Interviewer: How does the starting nanobody sit on its target, a forkhead-associated protein from Spirochaetales?

Target: MGYKYCSEGHIMDPSWKYCPVCLAPLAGWLLTLDKEGKAHKFYTIHEGKSFLGAGADCELRVLGQGLSRQQAYITIIDGLCNIVDMGNGDCMKVNDVETTRSSLIDGDLIQFGEAVFKIKLL

Starting design: QLQLVESGGGLVQAGGSMRLSCAASGFPAIFSMGWHRQAPGKQRELVAKINYESGSIDDSVKGRFTISRDNTKNTVYLQMNSLKVEDTAVYYCAALALSGSRLRTYWGQGTQVTVSS

This is the structural model for those sequences.
């Protein structure tokens, strides 16, 4: 009973033909920013719920940025985007405001410790 | 070095109009700019801001106040119409920006807006 991974790196049951995350419509991207504010890496977000963290089972698996295994989750449902900090790591800031949950609009900035992300929404 | 310079405040009669300006200099990366206000004895509150990449606007004074930016994106404006006495406050320019590795909100010195009856 091992794992397999889809082309976007999502964990799958070995018996599945299709990744259920990737079957959901594309809804946006999460981008890491460097010290000069330029996008460095891009992570595809699909409609539904996506966990963000360093854990292998996160839909938005971000390594090397000091995130906890399950740092937060993002939901994009009916065109509405929300983020919820799970409290397992550094406190979340959205647009430099510390919060445990927030709605997000296109271009919003999310921070955990020194890690800075920008969200892009369709 | 890093500066937000506000201008345009002052005294105005109720029903009148006023335009505030805020010029930014020295910032390597600005992600949004906008205006907050603080009336005496009240908490500072968001009035309006523009996300610089998306152009999306977040505002709280619908129909009366309009935020805009110039073509260089170094200056934002707040057009305030149909002013009421309760709009009296110190208005602060704010920028969400990176400086070094730190994402922070930077504030101007504030400009007084006084609406008389």
């Amino acid at each position: 009973m091992g794992y397999k991974y889809c082309s976007e790196g999502h964990i799958m049951d070995p018996s599945w033909k299709y990744c259920p995350v990737c079957l959901a419509p594309l809804a946006g991207w999460l981008l890491t920013l460097d010290k000069e504010g330029k996008a460095h890496k891009f992570y595809t977000i699909h409609e539904g719920k996506s966990f963000l963290g360093a854990g292998a089972d996160c839909e938005l698996r971000v390594l090397g940025q000091g995130l906890s295994r399950q740092q937060a989750y993002i939901t994009i449902i009916d065109g509405l985007c929300n983020i919820v900090d799970m409290g397992n790591g550094d406190c979340m800031k959205v647009n430099d405001v510390e919060t445990t949950r927030s709605s997000l609009i296109d271009g919003d900035l999310i921070q955990f410790g020194e890690a800075v992300f920008k969200i892009k929404l369709l | 070095q890093l500066q937000l310079v506000e201008s345009g405040g002052g005294l105005v009669q109720a029903g009148g109009s006023m335009r505030l300006s805020c010029a930014a200099s020295g910032f390597p990366a600005i992600f949004s700019m906008g205006w907050h206000r603080q009336a005496p004895g009240k908490q500072r509150e968001l009035v309006a801001k523009i996300n610089y990449e998306s152009g999306s606007i977040d505002d709280s004074v619908k129909g009366r106040f309009t935020i805009s930016r110039d073509n260089t994106k170094n200056t934002v404006y707040l057009q305030m119409n149909s002013l009421k006495v309760e709009d009296t406050a110190v208005y602060y320019c704010a920028a969400l920006a990176l400086s070094g590795s730190r994402l922070r909100t930077y504030w101007g010195q504030g400009t007084q807006v006084t609406v008389s009856s």

Designer: All structures and binding changes here are computed, not measured, and reflect how a model rates each variant's interface. Numbering is sequential along each chain, not an antibody scheme.

In the binder's CDR1 loop, Phe31 rests on target Leu33 and Leu109. In CDR2, Asn51 and Ser54 hydrogen-bond to the target backbone at Gly107 and Asp106 respectively, while Glu53 forms salt bridges with target Lys118 and Lys120. In CDR3, Leu96 and Leu103 both meet target Leu109, and Thr105 hydrogen-bonds to target Asp96.

Interviewer: What happens in the first trial, with the binder mutations S54M+L103N?

Designer: Ser54 bonds to target Asp106, and Leu103 lies against target Leu109 and Val116. Predicted affinity falls sharply. No reliable pose emerges; losing a hydrogen bond and putting an amide against hydrophobic residues could both contribute.

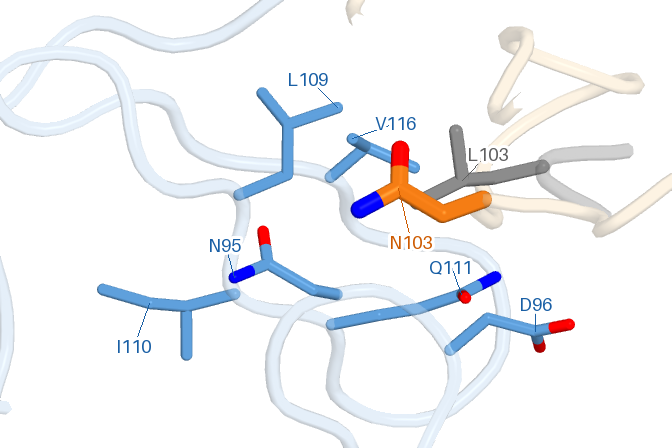
L103N overlaid on the earlier pose near target Leu109 and Val116, with the old side chain gray, the new orange and target residues blue. Dashes in these pictures mark polar contacts in a single prediction; a bond that most other predictions lack is treated as absent in the text.

Interviewer: And S54R+G100L?

Designer: Ser54 has that backbone bond, while Gly100 grazes target Lys35. The pair is expected to hurt. Its placement is uncertain, but arginine may be too long here, or the loop may need glycine's flexibility.

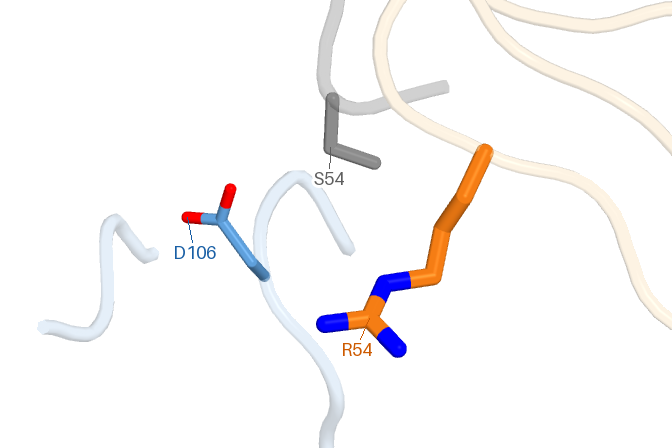
S54R overlaid on the earlier pose beside target Asp106.

Interviewer: What about I57R?

Designer: Ile57 has no stable target contact. The mutation is predicted to be tolerated, without gain, so it is not kept. Arginine finds no partner either, probably because this position lies outside the interface.

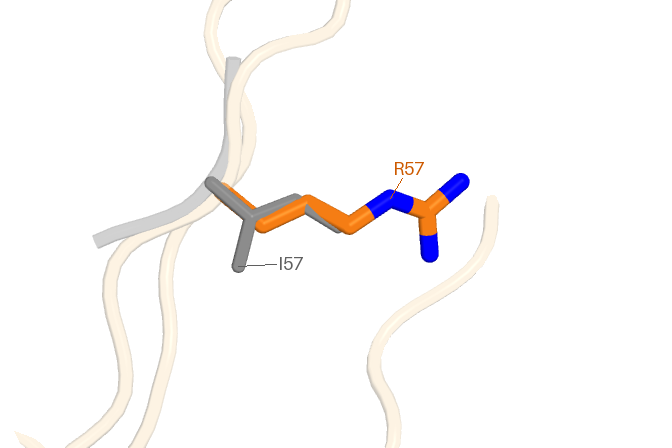
I57R, with no target residue close enough to draw.

Interviewer: How does A29K+N51R fare?

Designer: Ala29 brushes target Glu36, and Asn51 bonds to target Gly107. Predicted affinity is about unchanged, and the start remains the running best. Lys29 stays peripheral. Arg51 trades the backbone bond for packing on target Ile105 and a salt bridge to Asp108, while binder Glu53 loses its bridge to target Lys120. Gains and losses may cancel.

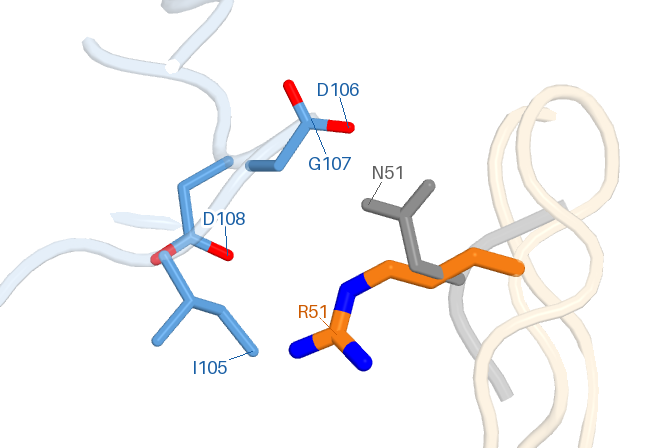
N51R beside target Ile105, Gly107 and Asp108.

Interviewer: What comes of S32Y+E53V+S54N?

Designer: Ser32 has no steady partner, Glu53 pairs with target Lys118 and Lys120, and Ser54 bonds to target Asp106. The combination is disfavored by the calculation. There is no dependable pose; valine's inability to form salt bridges is one possible cause.

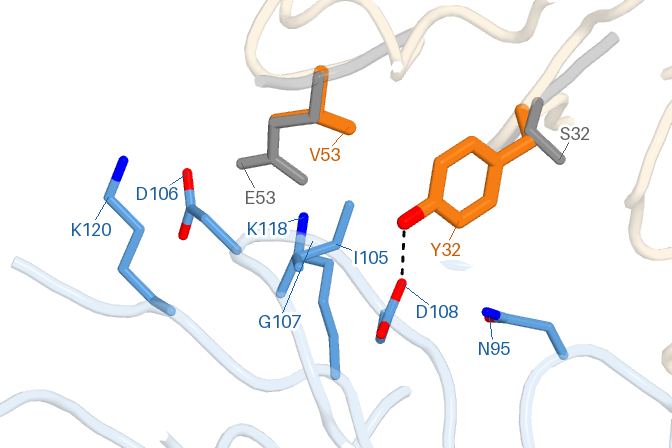
E53V and S32Y with target Asn95, Lys118 and Lys120.

Interviewer: And L96S alone?

Designer: Leu96 nestles against target Asn95 and Leu109. This mutation is predicted to be severely damaging. The complex cannot be placed confidently, but small, polar serine probably leaves the target leucine poorly covered.

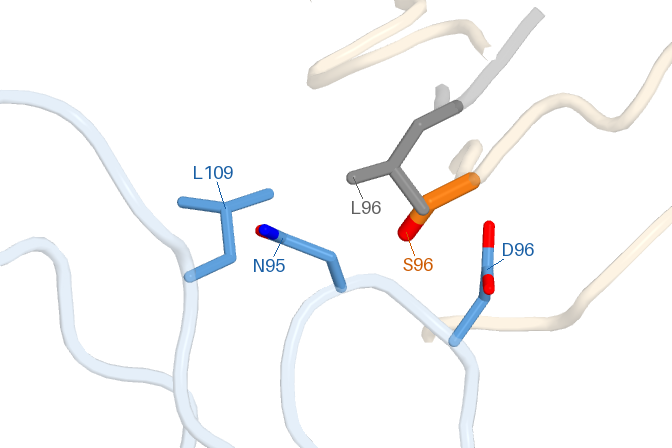
L96S near target Asn95, Asp96 and Leu109.

Interviewer: What about L96Y?

Designer: It replaces the same leucine against target Asn95 and Leu109. Predicted affinity falls steeply, again without a trustworthy pose. Tyrosine may be too bulky; together with serine, it suggests a need for a medium-sized hydrophobic side chain.

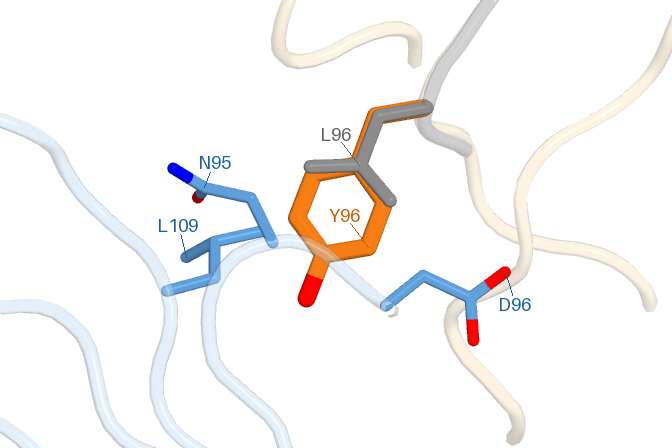
L96Y overlaid on the earlier pose near target Asn95 and Leu109.

Interviewer: What does S32Q do?

Designer: Ser32 makes no lasting contact. The mutation is predicted to boost binding and gives the new running best. Gln32 touches and hydrogen-bonds to target Asn95, plausibly because its longer side chain spans a gap. Binder Lys49 also gains contact with target Ile105 and a salt bridge to Asp108. Binder Phe31 reaches target Gly37, though Leu103 leaves target Val116.

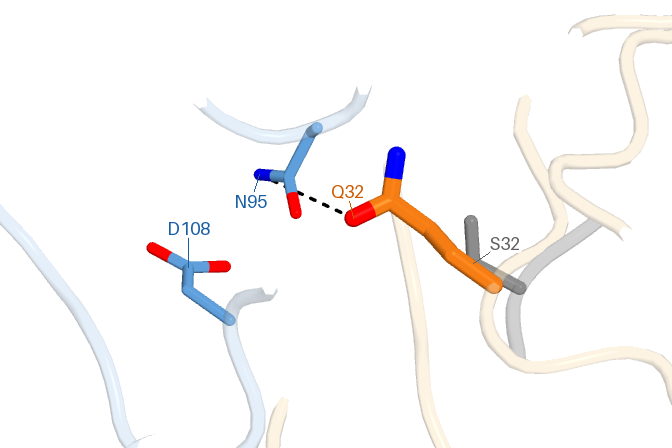
S32Q with target Asn95 and Asp108.

Interviewer: How about S54L+L96Y on that design?

Designer: Ser54 bonds to target Asp106, and Leu96 contacts target Asn95, Asp96 and Leu109. The pair is strongly disfavored by the calculation. Its geometry is unresolved, but the earlier L96Y result suggests tyrosine could explain the drop.

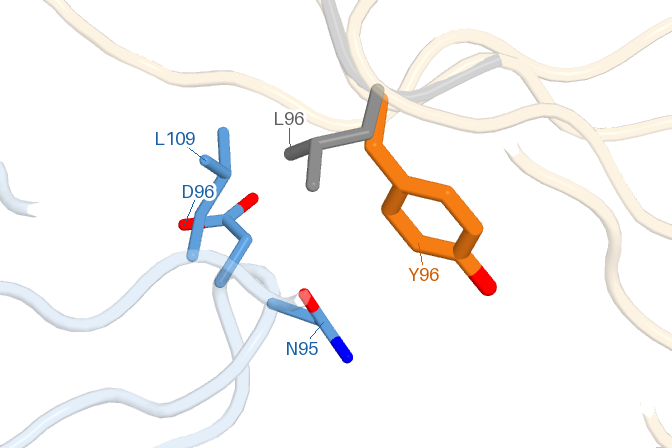
L96Y superimposed on the earlier pose beside target Asn95, Asp96 and Leu109.

Interviewer: And K49Q+S56F+S101D?

Designer: Lys49 engages target Ile105 and Asp108, Ser56 skims that isoleucine, and Ser101 touches target Lys35. These mutations are predicted to diminish binding greatly. With no reliable pose, a lost salt bridge or crowding by phenylalanine remain guesses.

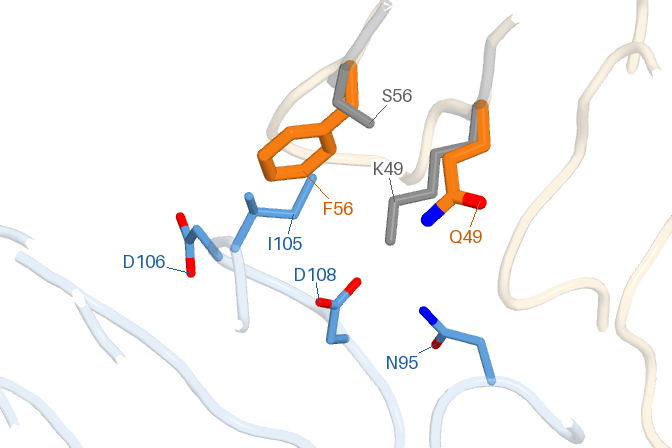
K49Q and S56F overlaid on the earlier pose near target Ile105 and Asp108.

Interviewer: What happens with Y52D+E53Y+S101G?

Designer: Tyr52 lacks a steady partner, and Ser101 touches target Lys35. Glu53 lies along target Asp106, Gly107, Lys118 and Lys120, with a salt bridge to Lys118. Predicted affinity rises, and all three are carried forward. Tyr53 keeps those neighbors and hydrogen-bonds to target Lys118, while Asp52 stays unengaged and Gly101 only grazes target Lys35. The ring may cover the lysines' hydrocarbon stems better, though its contribution is not isolated.

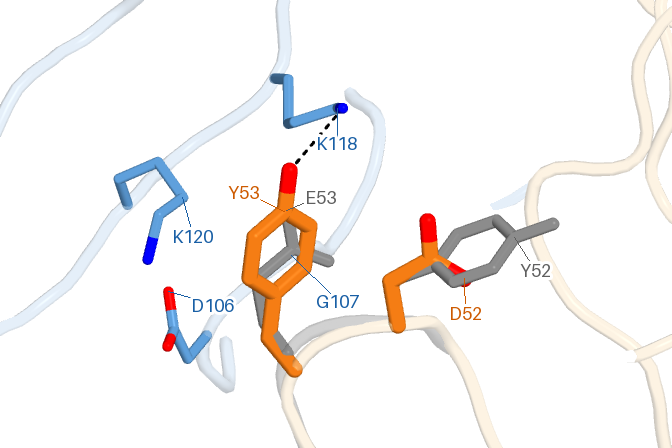
E53Y and Y52D with target Asp106, Gly107, Lys118 and Lys120.

Interviewer: What about S54V+G100D?

Designer: Ser54 still bonds to the backbone of target Asp106; Gly100 has no stable contact. The pair is predicted to be advantageous and joins the running best. Val54 gives up the bond but packs against target Ile105 and Asp106, while Asp100 finds no partner. Binder Leu98 gains contact with target Glu36, and Asn51 loses its packing on target Gly107. Compact hydrophobic packing may repay the lost bond, but either mutation could be responsible.

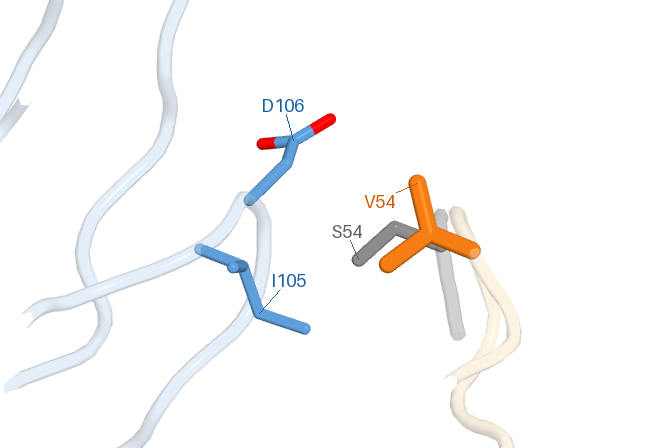
S54V beside target Ile105 and Asp106.

Interviewer: How does Y53F+L98D fare?

Designer: Tyr53 hydrogen-bonds to target Lys118, and Leu98 leans on target Glu36. This is expected to hurt badly. The pose is uncertain, but phenylalanine lacks the bonding hydroxyl, and aspartate may repel the target glutamate.

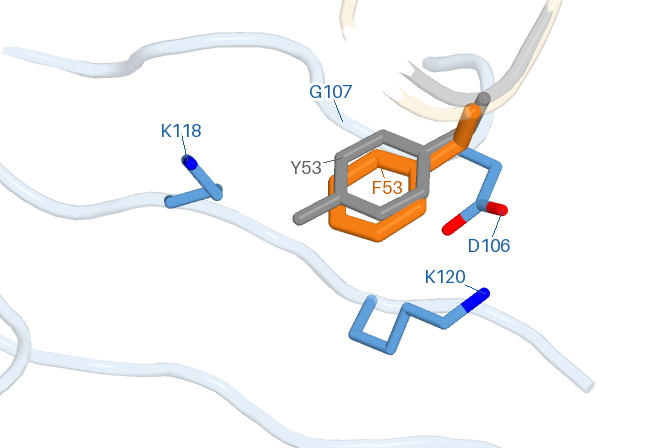
Y53F near target Asp106, Lys118 and Lys120.

Interviewer: And L96S+R102H?

Designer: Leu96 sits against target Asn95 and Leu109; Arg102 has no consistent partner. Predicted affinity falls a long way. Ser96 loses target Leu109 and scarcely reaches Asn95, while His102 brushes target Gln111 and Glu114. Binder Lys49 also loses its salt bridge. As with L96S alone, missing hydrophobic packing is the likely cause.

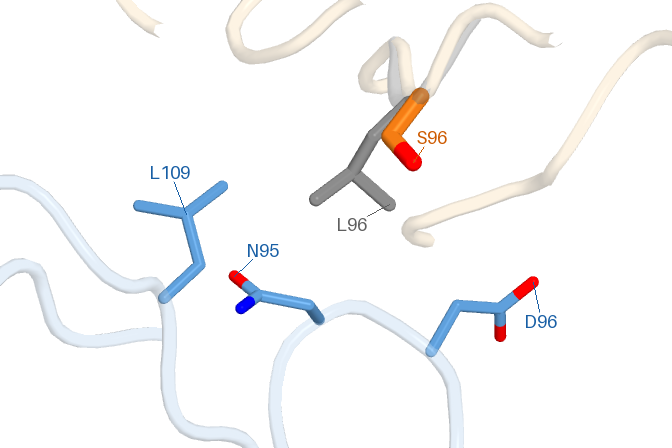
L96S beside target Asn95, Asp96 and Leu109.

Interviewer: What comes of Y53H+L96S?

Designer: Tyr53 covers the target patch around Lys118, and Leu96 meets target Asn95 and Leu109. The pair is predicted to be very damaging. No clear pose results, and because L96S may explain the drop, this says little about histidine.

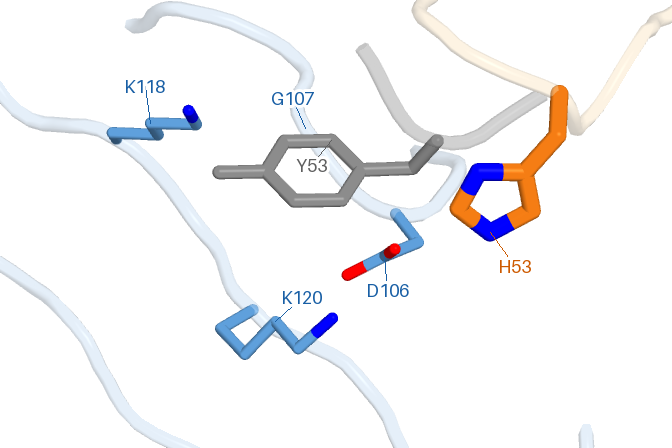
Y53H near target Asp106, Lys118 and Lys120.

Interviewer: What does G55T+S99I do?

Designer: Neither Gly55 nor Ser99 contacts the target steadily. The pair is favored by the calculation and is kept. The new residues make no steady contact either, although binder Leu98 now also rests on target Lys35. The contacts do not clearly explain the gain; altered loop shape is a possibility.

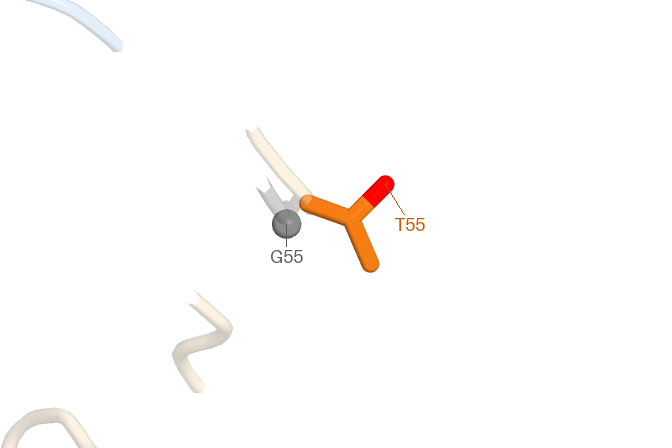
G55T, with no target residue near enough to show.

Interviewer: How about V54I+L98Y?

Designer: Val54 touches target Ile105 and Asp106, and Leu98 touches target Lys35 and Glu36. The change is predicted to diminish binding. Ile54 retains only target Asp106, while Tyr98 keeps target Lys35 but exchanges Glu36 for Gly37 and Val116. The larger ring may shift the binder's seating.

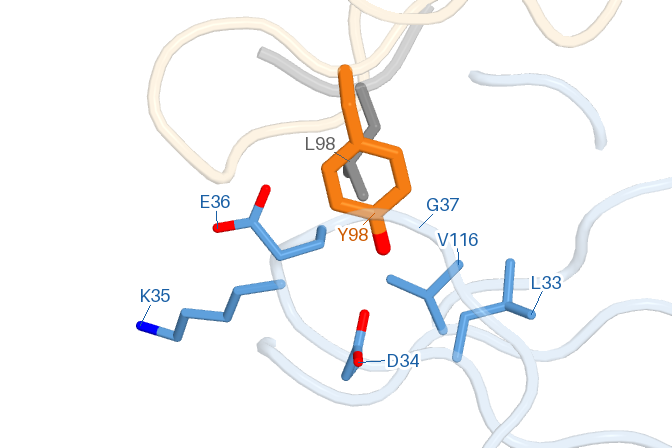
L98Y among target Lys35, Glu36, Gly37 and Val116.

Interviewer: And V54I+S56V?

Designer: Val54 lies against target Ile105 and Asp106, while Ser56 skims that isoleucine. Predicted affinity holds about level, so the running best stays. Both replacements keep those contacts, although binder Lys49 loses its salt bridge and Leu98 leaves target Glu36. Isoleucine seems acceptable here, which points toward tyrosine as the previous trial's problem.

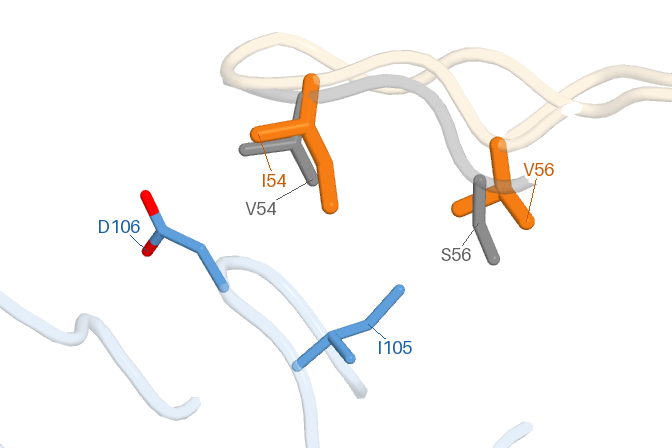
V54I and S56V beside target Ile105 and Asp106.

Interviewer: Which design is best overall?

Designer: The one carrying S32Q+Y52D+E53Y+S54V+G55T+S99I+G100D+S101G. Its predicted affinity is far above the start's, and its interface is modelled with confidence.

Final design: QLQLVESGGGLVQAGGSMRLSCAASGFPAIFQMGWHRQAPGKQRELVAKINDYVTSIDDSVKGRFTISRDNTKNTVYLQMNSLKVEDTAVYYCAALALIDGRLRTYWGQGTQVTVSS

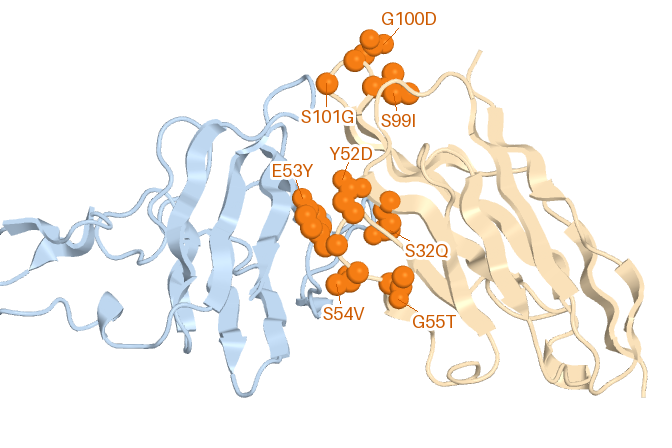
The final complex, with the target pale blue, the binder pale orange and side chains that differ from the start as orange spheres.

Interviewer: What does this target want from a binder?

Designer: The predictions favor hydrophobic cover over target Leu109, supplied by binder Phe31, Leu96 and Leu103, with the clearest evidence for Leu96. Around that patch, binder Thr105 hydrogen-bonds to target Asp96, Asn51 to the backbone of target Asp106, and Lys49 pairs with target Asp108. Glutamine at binder position 32 is the only isolated gain, although its bond to target Asn95 is not among the final design's main contacts.

The favored combinations also place Tyr53, a ring that can hydrogen-bond, by target Lys118 and Lys120, compact Val54 by target Ile105, and Leu98 along target Lys35 and Glu36. The predictions argue most clearly against serine or tyrosine at binder position 96. More tentatively, since these mutations come in groups, they disfavor making binder Leu103 polar, removing the hydroxyl of Tyr53, or replacing Leu98 with an acidic or bulky aromatic side chain.